# Fitting a helical minibinder to a bacterial DUF433 protein

An alanine-rich surface poses an awkward chemical problem: it offers little to grip, and a partner must cover it closely while accommodating the charged side chains nearby. Such was the site on this target, a bacterial DUF433 domain-containing protein, and the partner was a 93-residue minibinder.

Target sequence: MAFDRISVDPDICQGQPTIRGTRITVAVILRMIASGMTPQEIAQDYPELTEEDVRQAAAYGAWLASEQSRPYPS

Starting binder: SAMENFVLALLAAVAVLLKTDDEDKKEEGFDQLKDAYDEAKEEGVSAKKIIGVGKTLLDILVEFIEEYDPEAAENIKNMLEDFFEQLEEEEND

Predicted starting complex, target first:
């Protein structure tokens, strides 16, 4: 699987996975999903995000779980 | 929050289904998902909201996985839809 929208930079959000070009972490996106938001609603509330960004964040979280790693809560 | 834990448990269950054919690990994933569901209900989240969030996340994951492995996406969708249906049946009594 390719995660070209996910960035890991030690200088951004303490190295937490973020959407490329933003400071929005995968953990924040997962929390919005947990609150009941759809990708469409998230992209409406965060104009710097696309629905594809939300989908990649969720899939990245599953990939990390398969490696026995978990996204940082933020 | 219990909803965040439920989301993480669902991610972990999907990851197990993608990674391995080990039926004991798959069963553990579903058991942990059931435990997270029960904990969210104990904290006062309605079953309808928990299942709704779960179905939304499943749709997201299936759409992404389908591009790379359509057979795995279909299997994961079927197994988790059956799980959510079982939860709905428990709540109707």
């Amino acid at each position: 699987m390719a995660f070209d929208r996910i960035s890991v930079d030690p200088d951004i959000c303490q190295g937490q996975p973020t959407i490329r070009g933003t400071r929005i972490t995968v953990a924040v996106i997962l929390r919005m999903i947990a609150s009941g938001m759809t990708p469409q609603e998230i992209a409406q509330d965060y104009p710097e995000l696309t629905e594809e960004d939300v989908r990649q964040a969720a899939a990245y979280g599953a990939w990390l779980a398969s490696e026995q790693s978990r996204p940082y809560p933020s | 929050s219990a909803m965040e834990n439920f989301v993480l448990a669902l991610l972990a269950a999907v990851a197990v289904l993608l990674k391995t054919d080990d039926e004991d690990k798959k069963e553990e994933g579903f058991d942990q998902l059931k435990d997270a569901y029960d904990e969210a209900k104990e904290e006062g989240v309605s079953a309808k909201k928990i299942i709704g969030v779960g179905k939304t996340l499943l749709d997201i994951l299936v759409e992404f996985i389908e591009e790379y492995d359509p057979e795995a996406a279909e299997n994961i969708k079927n197994m988790l839809e059956d799980f959510f249906e079982q939860l709905e049946e428990e709540e109707n009594d």

All structures were computed, and each change in binding reflects how a structure prediction model rated that mutant's interface, with nothing measured. Every mutant was made from, and compared with, the best design so far, called the parent sequence. Substitutions always refer to the binder.

## The contact faces of binder helices 1 and 3

Val7→Asp + Ala15→Gly + Lys49→Ser made a far poorer predicted binder. Val7 had rested on the target's Ala34, Ala15 had lain against its Ala65 and Ser66, and Lys49 had hydrogen-bonded to the backbone of its Ser35. The model could not place the mutant reliably. A carboxylate facing a methyl group may have been costly, but the three effects could not be separated.

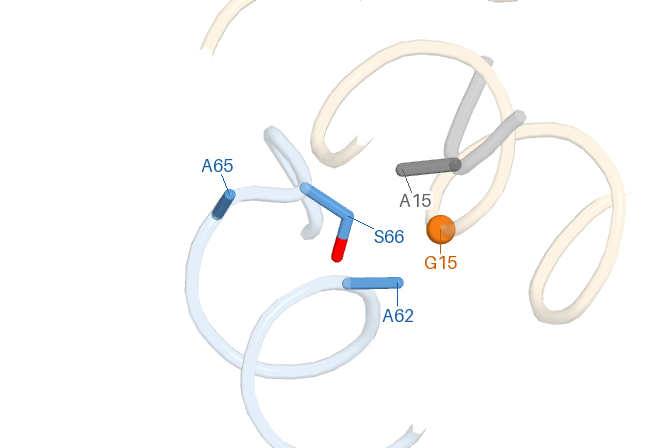
Ala15→Gly near target Ala62, Ala65 and Ser66, with the old side chain gray, the new one orange and target residues blue. Each close-up shows one of several predicted models, with close polar atoms joined by dashes; some don't hold up in repeat predictions, and the text doesn't count them.

With Ile60→Leu, predicted binding was essentially unchanged. On helix 3, isoleucine had touched the target's Pro39 and Arg55, while leucine also reached Ile33, Val54 and Ala58. The wider contact brought no clear benefit, so the parent sequence stayed.

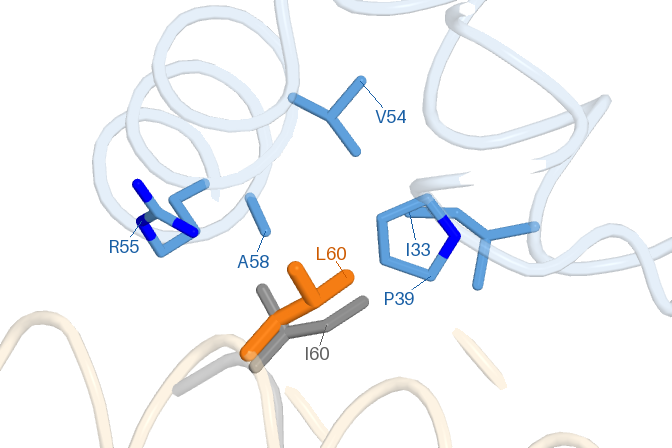
Ile60→Leu among target Ile33, Pro39, Val54, Arg55 and Ala58.

Ala15→Arg + Tyr68→Met was a poorer predicted binder. Its pose was uncertain, leaving only the old contacts to reason from. Arginine may have been too bulky where alanine had met the target's Ala65 and Ser66, or methionine may have been an inadequate replacement for the ring against target Met1.

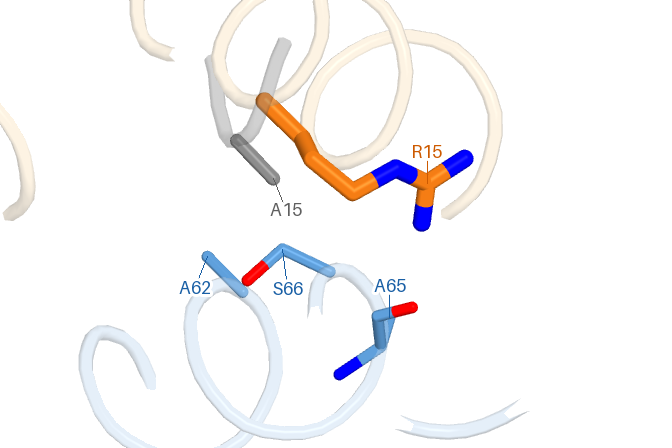
Ala15→Arg beside target Ala62, Ala65 and Ser66.

Ala12→Arg + Glu63→Asp gave a better predicted binder and became the parent sequence. Ala12 had only grazed the target's Ala65, and arginine grazed both Ala65 and Arg70. Asp63 largely withdrew from target Arg55, against which the longer glutamate had packed, and binder Ala15 lost touch with Ala65. These contacts did not explain the gain.

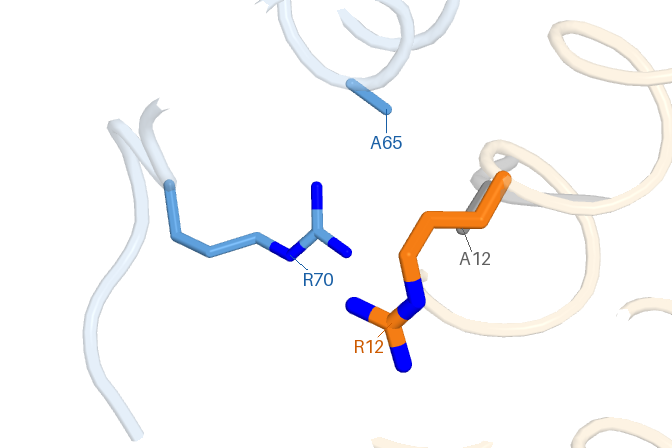
Ala12→Arg near target Ala65 and Arg70.

A far poorer predicted binder came from Arg12→Asp + Ile60→Glu, which had no dependable pose. Arg12 had been peripheral, whereas Ile60 in this parent sequence lay against the target's Ile33, Pro39 and Arg55. Burying a carboxylate there plausibly cost more than Arg55 could repay, although the charge reversal at position 12 may have contributed.

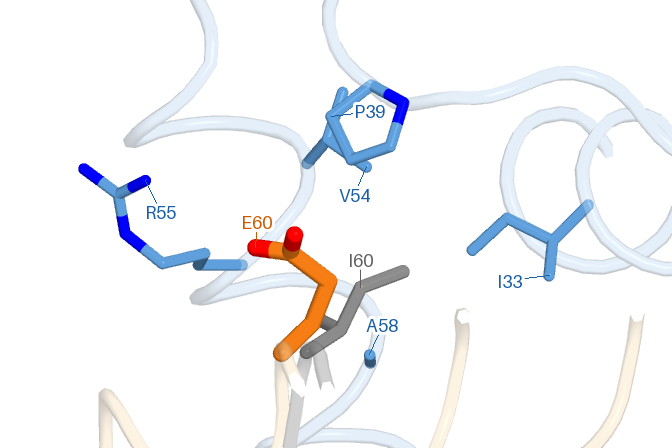
Ile60→Glu among target Ile33, Pro39, Val54, Arg55 and Ala58.

## The ends of the interface, from target Arg31 to Met1 and Glu52

The Glu4→Asp + Phe64→Met mutant was a poorer predicted binder. Aspartate kept the contact with target Arg31. Phe64 had spanned the target's Met1, Phe3, Gln56 and Ala59, but methionine traded Met1 and Phe3 for Arg55, and binder Ile60 slipped off target Ile33. Losing the ring's hydrophobic contacts seemed the likelier cause.

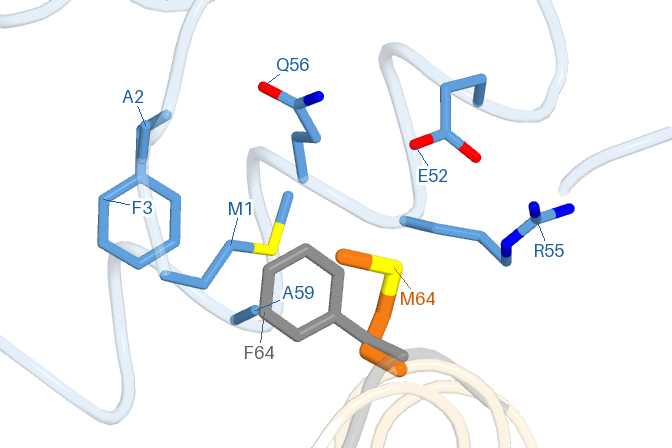
Phe64→Met with target Met1, Ala2, Phe3, Glu52, Arg55, Gln56 and Ala59.

Glu4→Ala + Leu61→Ala produced a far poorer predicted binder, with no trustworthy placement. The original side chains had covered target Arg31 and Ala58, respectively. Because an alanine on the target projects so little, the binder must supply the bulk, and trimming Leu61 may have left a gap. The loss of Glu4 could also have mattered.

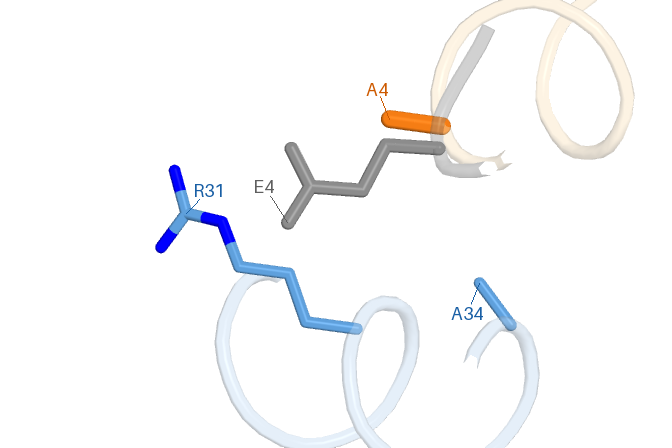
Glu4→Ala near target Arg31 and Ala34.

Glu67→Arg alone made a better predicted binder and was carried forward. The binder's glutamate, on helix 3, had made no lasting contact with the target, whereas arginine formed a salt bridge with target Glu52. It also approached the positively charged target Arg55, but the attraction apparently outweighed that repulsion.

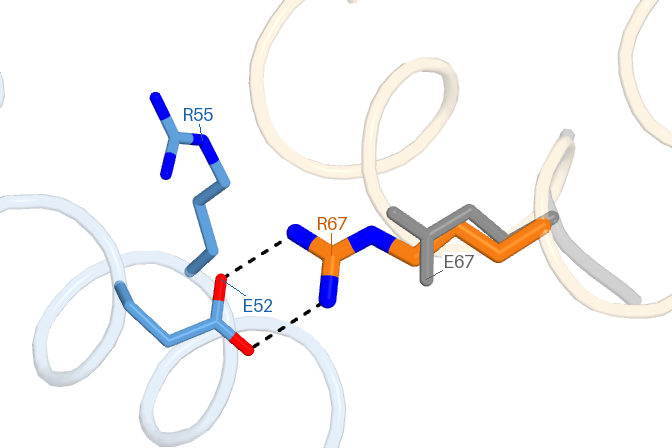
Glu67→Arg beside target Glu52 and Arg55.

## Binder helix 1 and the region around target Trp63

Ala15→Gly + Lys19→Met was a better predicted binder, and both substitutions entered the parent sequence. Lys19 had hydrogen-bonded to target Ser66 and formed a salt bridge with target Glu67. Methionine gave these up and lay against target Trp63, a good chemical match for a flexible, nonpolar chain. Gly15 only brushed the target's Ala62 and Ser66, while binder Arg12 settled onto Ala65. Neither substitution was tested alone, but glycine was evidently tolerable here, which shifted suspicion for the earlier triple mutant toward Asp7 or Ser49.

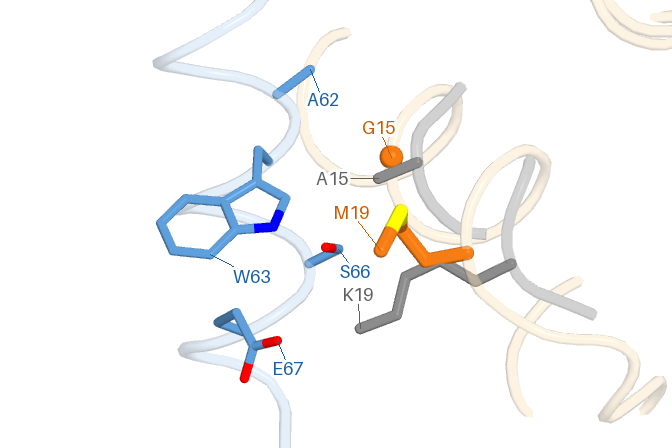
Lys19→Met + Ala15→Gly near target Ala62, Trp63, Ser66 and Glu67.

Leu11→Tyr + Leu18→Gln + Lys25→Met yielded a far poorer predicted binder. Leu11 had fitted against the target's Leu30, Gly61 and Ala62. Tyrosine hydrogen-bonded to the backbone of target Ala58 but lost Leu30. Gln18 abandoned the leucine's contact with target Met1, and Met25, on helix 2, merely skimmed target Arg70 and Pro73. Elsewhere, binder Asp59 gained a salt bridge to target Arg55, while contacts made by binder Glu4, Arg12 and Ile60 disappeared. New polar bonds seemingly could not compensate for disturbed packing.

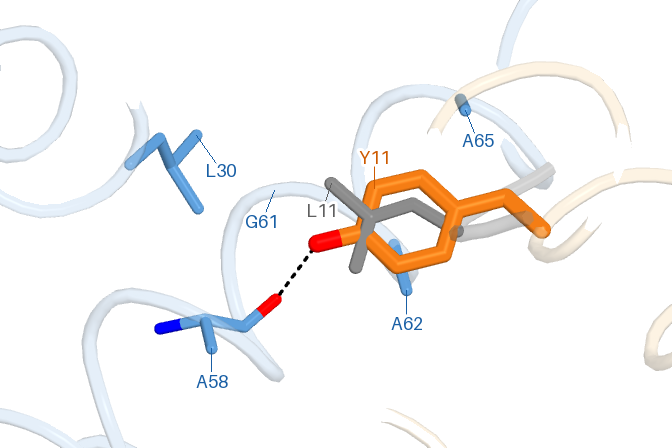
Leu11→Tyr among target Leu30, Ala58, Gly61, Ala62 and Ala65.

Val7→Asp + Arg12→Leu + Ile60→Tyr was also a far poorer predicted binder, and its position on the target was unresolved. The replaced residues had touched target Ala34, Ala65 and the patch around Pro39, respectively. A charge at position 7 or an oversized ring at position 60 could each have spoiled the fit, and a role for Leu12 could not be excluded.

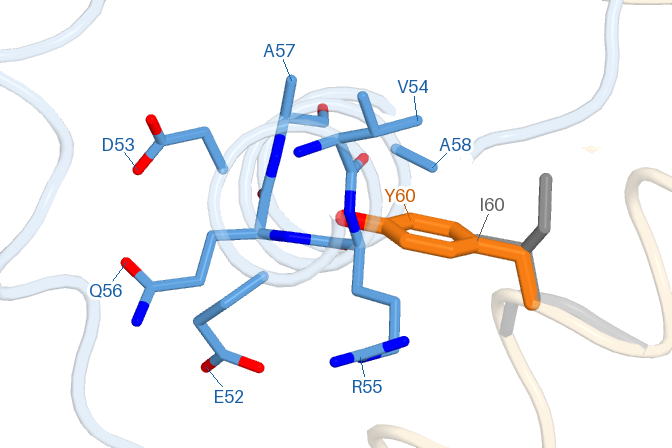
Ile60→Tyr, with the mutant laid onto the earlier design's pose, near the target stretch from Glu52 to Ala58.

## Binder helix 4

Asn75→Lys + Gln86→Lys was neither a better nor a poorer predicted binder and was not kept. Neither position had steady contact with the target before or after, so the added charge presumably had nothing to act on.

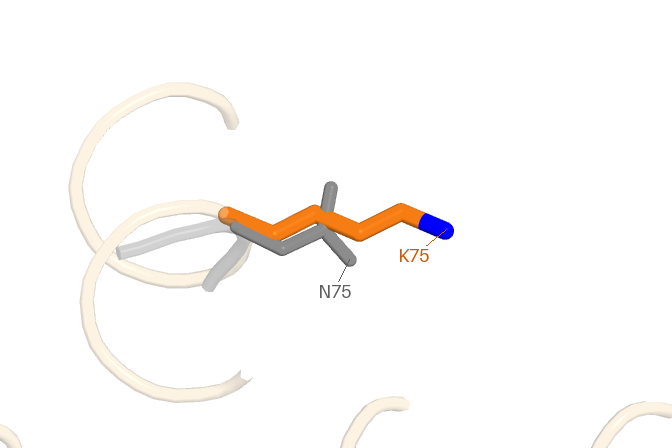
Asn75→Lys, with no target residue close enough to be drawn.

## The patch around target Ile33, Ala34 and Pro39

Val16→Ile + Ile60→Leu + Asp93→Gln proved a better predicted binder and became the parent sequence. Leu60 kept the target's Pro39 and Arg55 and added Val54 and Ala58. It released target Ile33, which binder Val53 picked up. Ile16 touched target Ser66 more lightly than valine had, and position 93 remained out of contact. Since Ile60→Leu alone had been neutral in the starting binder, the gain could not be assigned to it.

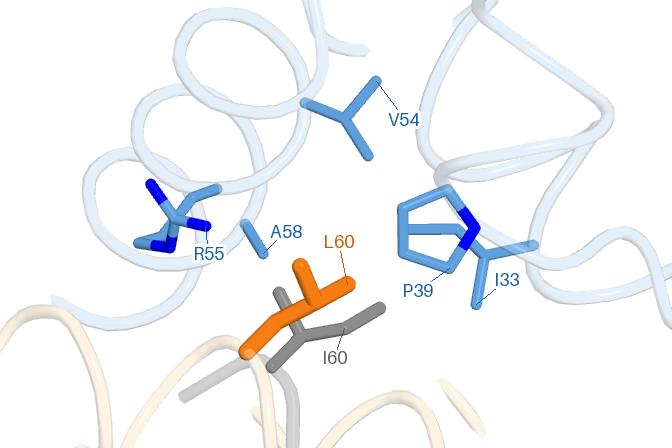
Ile60→Leu with target Ile33, Pro39, Val54, Arg55 and Ala58.

Val7→Leu + Ile16→Gln resulted in a far poorer predicted binder. Leu7 reached target Ile33 as well as Ala34, and position 16 exchanged a faint contact with target Ser66 for one with Glu67. Binder Val53 gained Ala34, but Leu57 lost Ile33 and Arg12 lost Ala65. The larger leucine may have displaced its neighbours, although the glutamine could have shared responsibility.

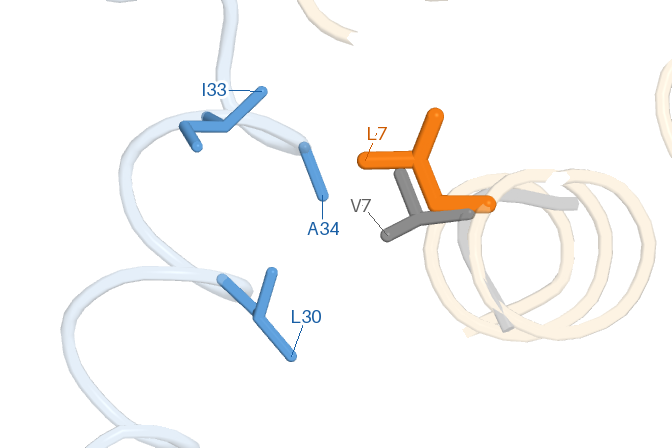
Val7→Leu beside target Leu30, Ile33 and Ala34.

The single substitution Leu60→Gln gave a far poorer predicted binder. Glutamine retained the target's Pro39 and Arg55 but lost Val54 and Ala58. The two side chains are similar in size, so the patch appeared to need nonpolar character, consistent with the earlier glutamate and tyrosine mutants.

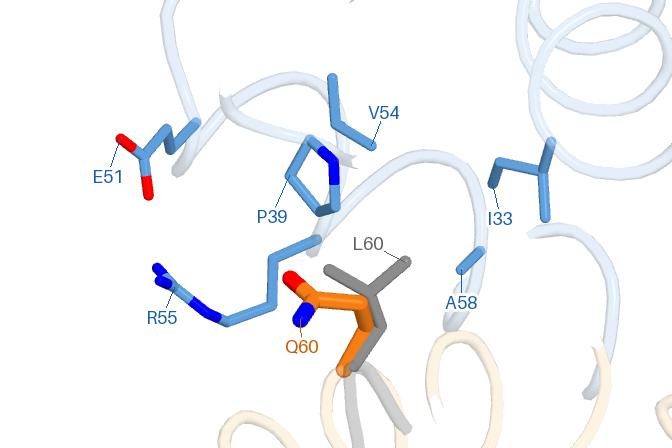
Leu60→Gln among target Ile33, Pro39, Glu51, Val54, Arg55 and Ala58.

Met19→Glu + Val53→Ser + Arg67→Ala was a far poorer predicted binder that the model could not dock convincingly. Met19 had covered the target's Trp63 and Ser66, Val53 had met Ile33, and Arg67 had paired with Glu52. Nonpolar packing and the salt bridge were probably sacrificed together.

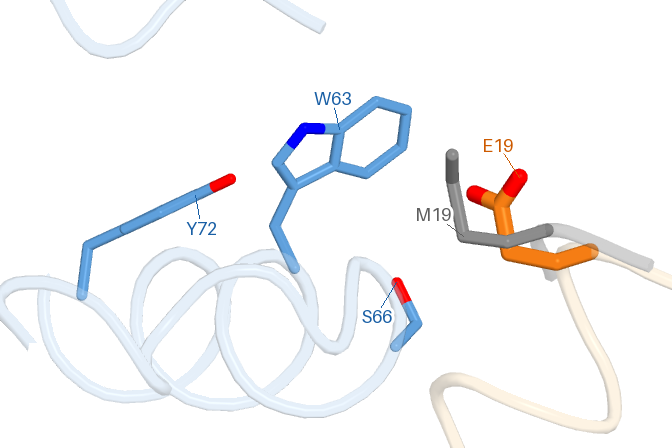
Met19→Glu near target Trp63, Ser66 and Tyr72.

## What the target asks of a binder

The best design carried Ala12→Arg + Ala15→Gly + Val16→Ile + Lys19→Met + Ile60→Leu + Glu63→Asp + Glu67→Arg + Asp93→Gln. It was a far better predicted binder than the start, with a confidently modelled interface.

Final binder: SAMENFVLALLRAVGILLMTDDEDKKEEGFDQLKDAYDEAKEEGVSAKKIIGVGKTLLDLLVDFIERYDPEAAENIKNMLEDFFEQLEEEENQ

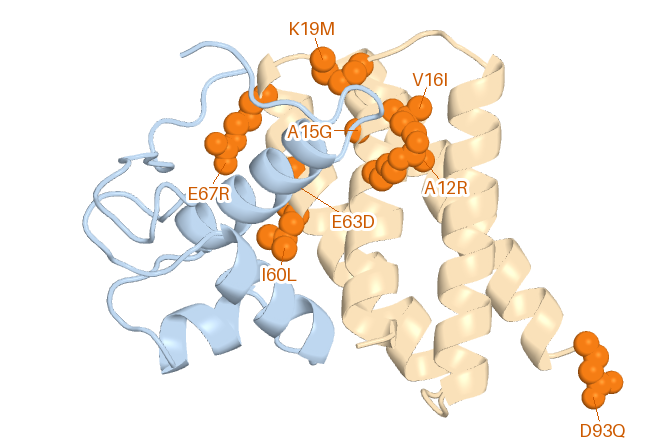
The final complex, with the target pale blue, the binder pale orange and side chains that differ from the start as orange spheres.

The predictions favored a closely fitted nonpolar centre. On binder helix 1, Val7 covered target Ala34, Leu11 met Leu30, Gly61 and Ala62, and Met19 lay on Trp63, with a small residue at binder position 15. On helix 3, Val53 and Leu57 shared target Ile33, Leu60 occupied the patch beside Pro39, and Leu61 covered Ala58 and Ala59. The binder's aromatic Phe64 and Tyr68 met the target's N-terminus.

Positive charge was favored at the rim, most clearly binder Arg67 opposite target Glu52. In the final model, binder Arg12 and Lys25 also formed salt bridges with target Glu67.

The predictions argued most directly against a polar side chain at binder position 60. On the weaker evidence of combined substitutions, they also disfavored charge or extra bulk at position 7, large residues at 11 and 15, trimming Leu61, and removing the rings at 64 and 68.